Designing a minibinder against an NttA domain

A tryptophan beside the target's C-terminus offers a broad aromatic surface at one end of a mostly helical site. The target is a T2SS substrate NttA domain-containing protein from Gammaproteobacteria, and the binder is a 67-residue helical minibinder. Every structure and outcome here is a computed prediction, not a laboratory measurement.

Target sequence: MKIFIRAMPLLTVMMFPYSLHAAEVSKSDWISAMTTVLPTAFCNSSQYFRQCFNVTAQECEETAASAARVCLNKNKDQIPEVLHQPQDGTHWGTVVGACAGEAYELALVKKRISNSKCDDPANWQ

Starting binder: MKKLTREELRLVRALFVFDDFYDYYFNQFIGSEAFREGMSRAERRELREAYRREKREFRERVREILQ

The binder's first helix touches target W124 through L9, V12 and F16, and pairs its arginines with target E102 and E105. Its third helix rests against target Q85 and P86. Each candidate makes substitutions in the working design, the best binder so far, and is compared with it.

1. Is M39L bad news for binding? No, it is predicted to be neither good nor bad. The loop methionine only grazes target A22 and leucine finds no lasting partner, so little seems at stake. The working design stays.

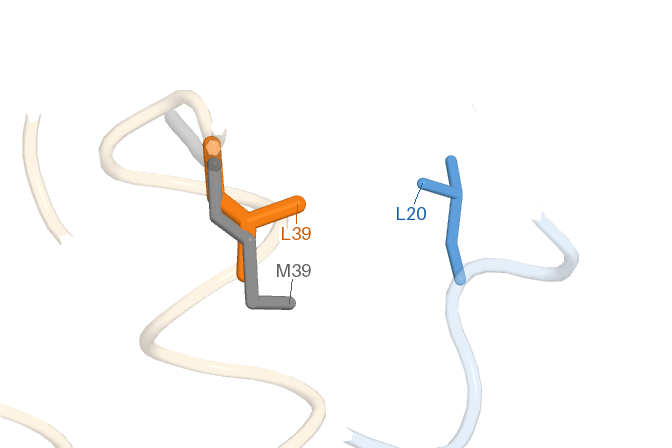
M39L near target L20, with the old binder laid onto the new pose; old side chains are gray, new ones orange and target residues blue. Each close-up shows one of several predicted models, with close polar atoms joined by dashes; some don't hold up in repeat predictions, and the text doesn't count them.

2. Would I regret ordering F29L with E43D? Not really; predicted binding is about the same, and neither is kept. Leucine trades the ring's contacts with target D29 and A33 for target V25, perhaps an even exchange. Neither acid at binder position 43 holds a contact.

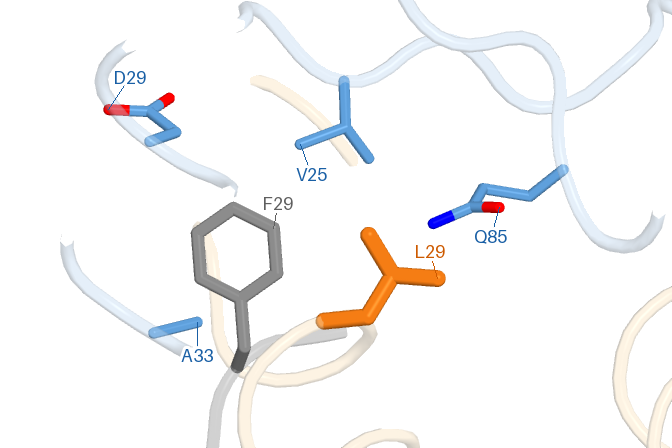
F29L with target V25, D29, A33 and Q85.

3. Does F29L with Y51K affect binding? It seems to: predicted binding weakens, and both are dropped. The candidate cannot be placed reliably. Since F29L is tolerated in candidate 2, suspicion falls on losing binder Y51, which lies against target Q85 and P86 and hydrogen-bonds to Q85.

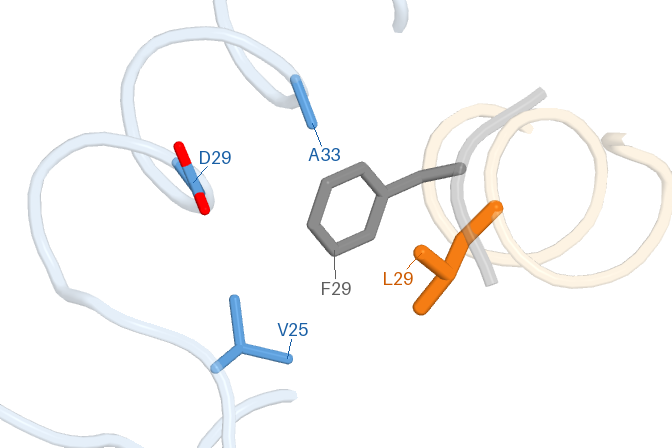
F29L, laid onto the earlier design's pose, with target V25, D29 and A33.

4. What do F18S and Y51T do to binding? They weaken it in the prediction and are discarded. Small polar side chains replace rings that cover target T90 and T94, and Q85 and P86, respectively. The new pose is uncertain, and either loss could be responsible.

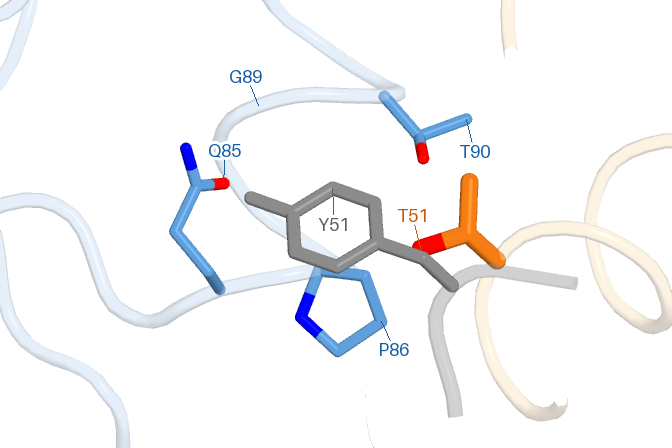
Y51T with target Q85, P86, G89 and T90.

5. Is F16L with Y25D bad news? No, it is very good news: predicted binding improves greatly. Leucine keeps the contacts with target Y48, W124 and Q125, adds F49 and gains a backbone hydrogen bond to Q47. Aspartate gives up tyrosine's packing against target W30, A33 and V37 but still hydrogen-bonds to Q85, while binder F29 reaches target W30. Smaller side chains may seat the helix better, though the credit cannot be divided. This becomes the working design.

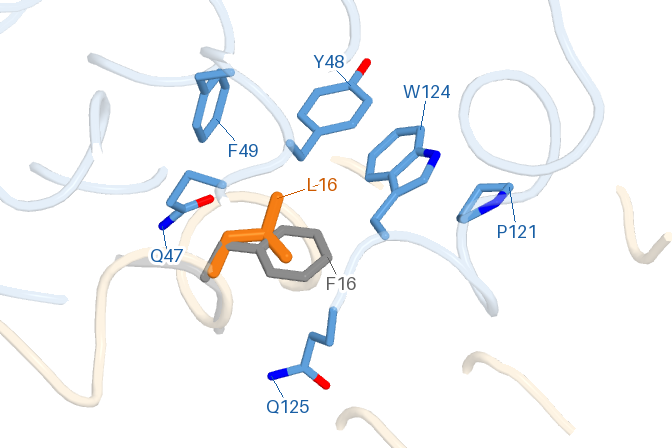
F16L with target Q47, Y48, F49, W124 and Q125.

6. Would I regret ordering L11F with A50V? Probably; predicted binding gets much worse, and both are rejected. Binder L11 skims target T94, and binder A50 sits against target P86. Either enlargement might crowd the interface, but no dependable pose emerges to show it.

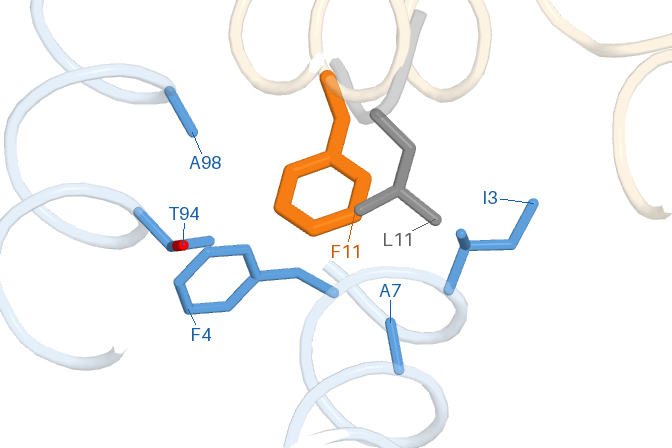
L11F with target I3, F4, A7, T94 and A98.

7. Does L15F affect binding? It seems to: predicted binding improves, and F15 joins the working design. The contacts do not explain why. Leucine brushes target Q125, phenylalanine has no consistent partner, and binder F29 loses target W30.

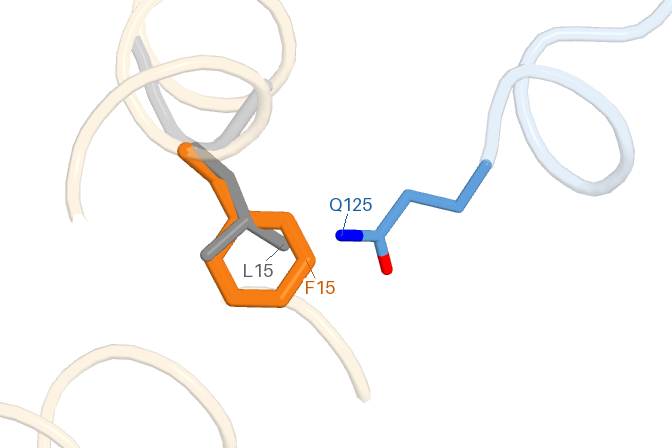
L15F beside target Q125.

8. What does Y24F do to binding? Nothing notable in the prediction, so tyrosine stays. Without the hydroxyl, the ring keeps target V37 but loses A33 and T36. A new hydrogen bond from binder D19 to target Q125 may compensate.

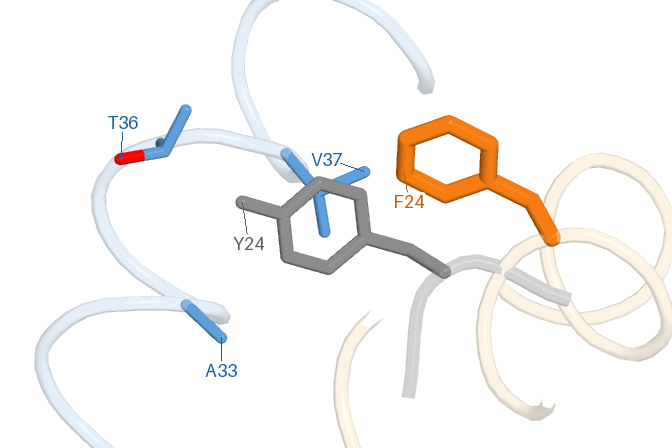
Y24F with target A33, T36 and V37.

9. Is E54Y bad news? Yes, predicted binding falls sharply, and glutamate stays. It fits against target P86 and T90, whereas the tyrosine candidate has no trustworthy pose. A rigid ring may be too bulky here.

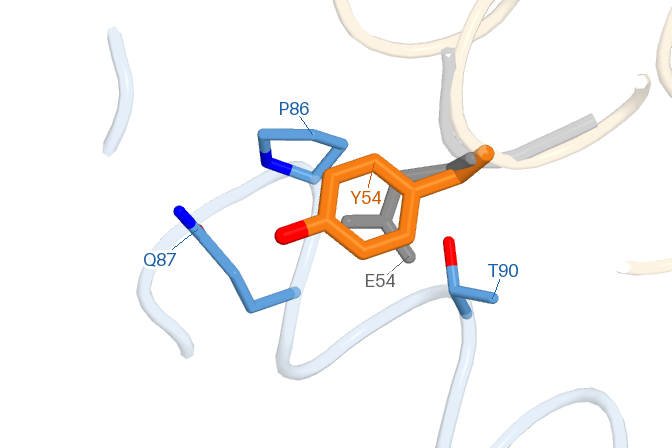
E54Y with target P86, Q87 and T90.

10. Would I regret ordering L47I? Not really; predicted binding is essentially unchanged, and leucine remains. A glancing contact with target Q85 and P86 becomes one with A23, suggesting that this position contributes little.

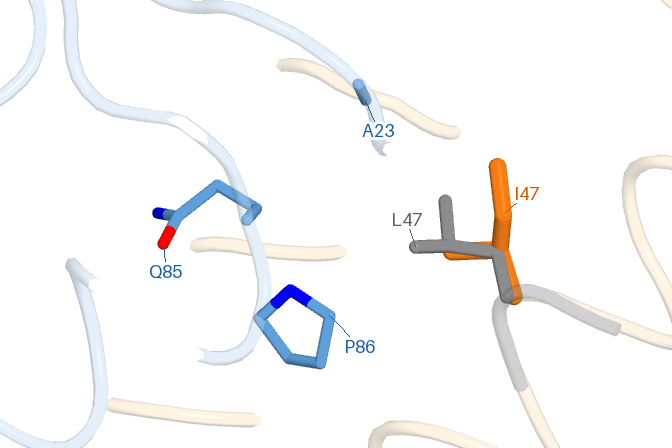
L47I with target A23, Q85 and P86.

11. Does L16Y with V17H affect binding? It seems to: predicted binding weakens greatly, and neither is kept. Tyrosine gains hydrogen bonds to the backbone of target N123 and W124 but loses F49 and the bond to Q47. Histidine loses target A41 and puts a polar ring against F42 and F49. Binder A14 also leaves target T94, and binder Y22 loses its bond to target T90, suggesting that the larger side chains displace the helix.

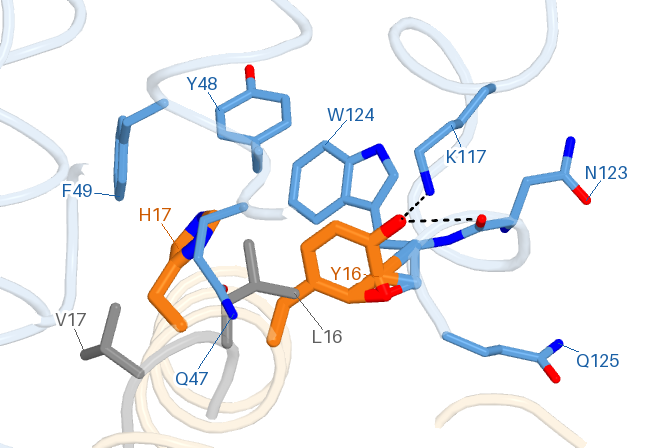
L16Y and V17H with target Q47, Y48, F49, N123 and W124.

12. What do Y22F and E54D do to binding? They weaken it greatly in the prediction and are dropped. Phenylalanine lacks the hydroxyl that bonds to target T90 and loses contact altogether. The shorter aspartate hardly reaches target P86, Q87 and T90. Both retreat from the same patch, so either or both may be responsible.

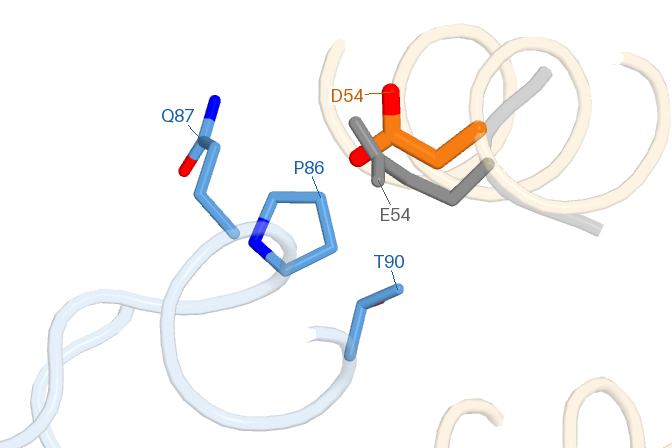
E54D with target P86, Q87 and T90.

13. Is R10K with F35M bad news? Yes, predicted binding weakens, and the working design stands. Lysine keeps target A98 but loses the salt bridge to E102, despite retaining the charge. Methionine loses only a faint contact with target A22, making the salt bridge the likelier, though unproven, cause.

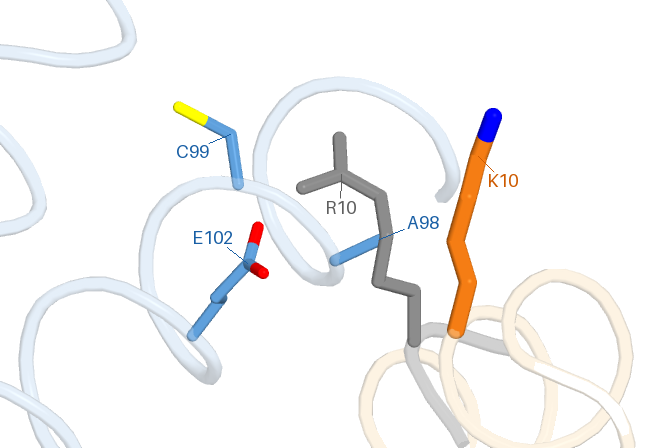
R10K with target A98, C99 and E102.

14. Would I regret ordering F18I with I30Y? No, predicted binding improves, and both enter the working design. Binder F18 has by now lost regular contact, whereas isoleucine settles against target G93, where the absent side chain leaves room. At binder position 30, contact with target Q85 gives way to packing against A22, A23 and V25, plus hydrogen bonds to the A23 and E24 backbone. Binder V17 also gains target L38. Either substitution could supply the benefit.

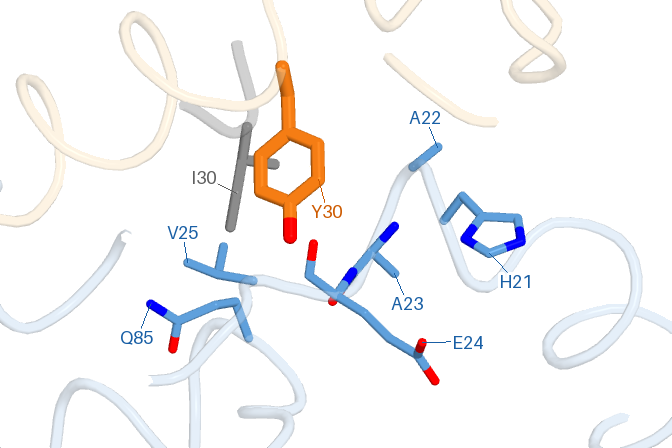
I30Y with target A22, A23, E24, V25 and Q85.

15. Does Y51V affect binding? It seems to: predicted binding weakens greatly, so tyrosine stays. Valine keeps target P86 but loses Q85, and binder L16, V17 and F21 each shed a contact. Together with candidates 3 and 4, this suggests that the ring helps brace the wider interface.

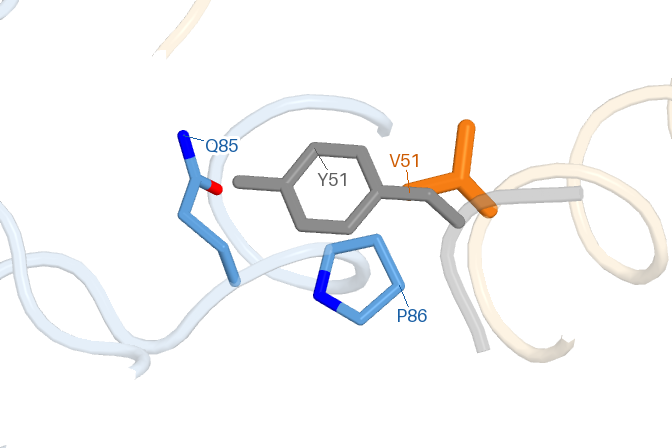
Y51V with target Q85 and P86.

16. What do Q28R and F29V do to binding? Nothing notable is predicted, and neither is adopted. Valine gives up the ring's packing against target V25, D29 and A33, retaining only light contact with A22 and V25. Arginine, unlike glutamine, reaches target A33 and may offset the loss.

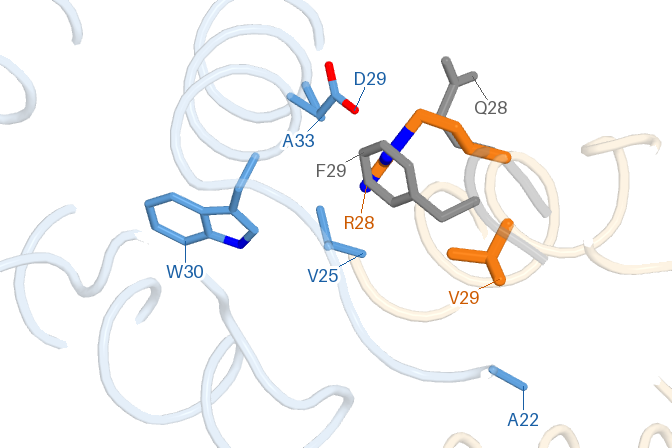
F29V and Q28R with target A22, V25, D29, W30 and A33.

17. Is E37R bad news? No, the prediction is neutral, and it is not kept. Glutamate has no regular partner, while arginine hydrogen-bonds to the backbone of target E24. Binder Y30 loses target A22 and V25, perhaps cancelling the gain.

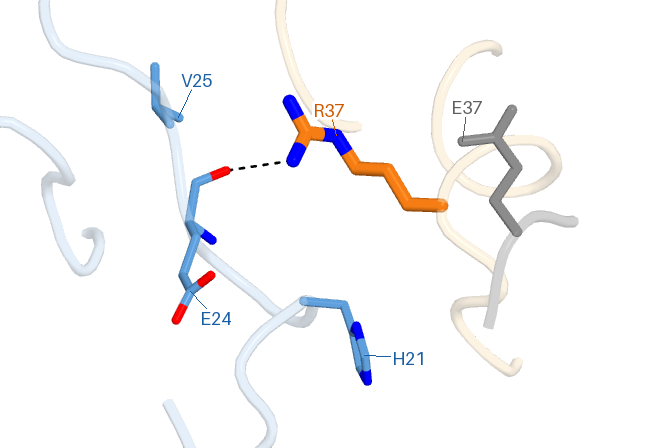
E37R with target H21, E24 and V25.

18. Would I regret ordering F29V with F58L? Probably; predicted binding gets worse, and both are rejected. Valine keeps target A33 but loses V25 and D29, this time without binder R28 alongside. Both residues at binder position 58 merely skim target T94. Binder V17, F21 and Y30 each lose a contact, but the cause cannot be assigned to one substitution.

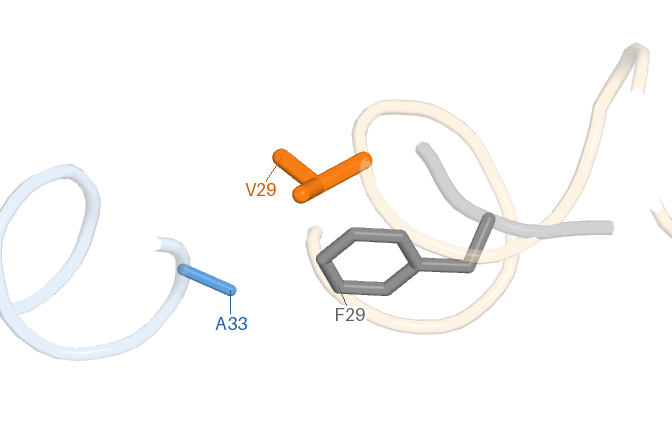
F29V with target A33, with the old binder laid onto the new pose.

The best design is candidate 14, carrying L15F, F16L, F18I, Y25D and I30Y. Its modelled interface is confident, and it is predicted to bind far better than the start.

Final binder: MKKLTREELRLVRAFLVIDDFYDYDFNQFYGSEAFREGMSRAERRELREAYRREKREFRERVREILQ

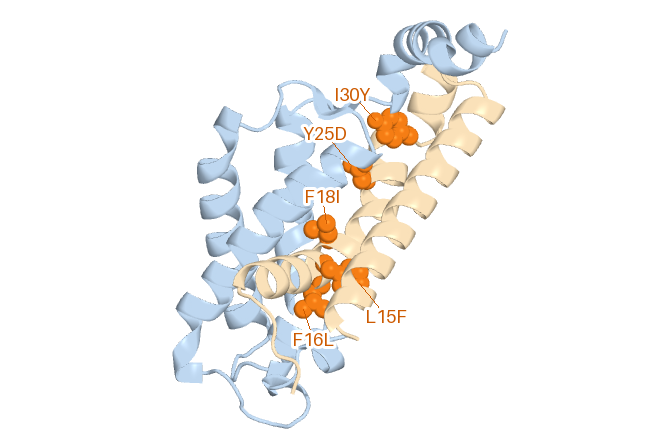
The final complex, with the target pale blue, the binder pale orange and side chains that differ from the start as orange spheres.

What does this target want? The predictions favor compact hydrophobic side chains along the binder's first helix: L16 among target Y48, F49 and W124, V17 against target L38, F42 and F49, and I18 over target G93. Binder L9 and V12 cover target W124, while binder F21 covers target W30, A33, M34 and V37. Binder F15 is also favored, for unclear reasons, and touches target Q125 in the final model.

Polar contacts flank this core. The predictions favor keeping binder R6 and R10 at target E102, R13 at target E105, D25 at target Q85, and Y30 against target A22 to V25. Around target Q85, P86 and T90, they favor binder Y51's ring, Y22's hydroxyl and E54's reach.

The clearest things to avoid are shrinking binder Y51 and putting a ring at binder position 54. With less certainty, because they come in pairs, the predictions also discourage added bulk at binder positions 11, 16, 17 and 50, and the seemingly conservative Y22F, E54D and R10K.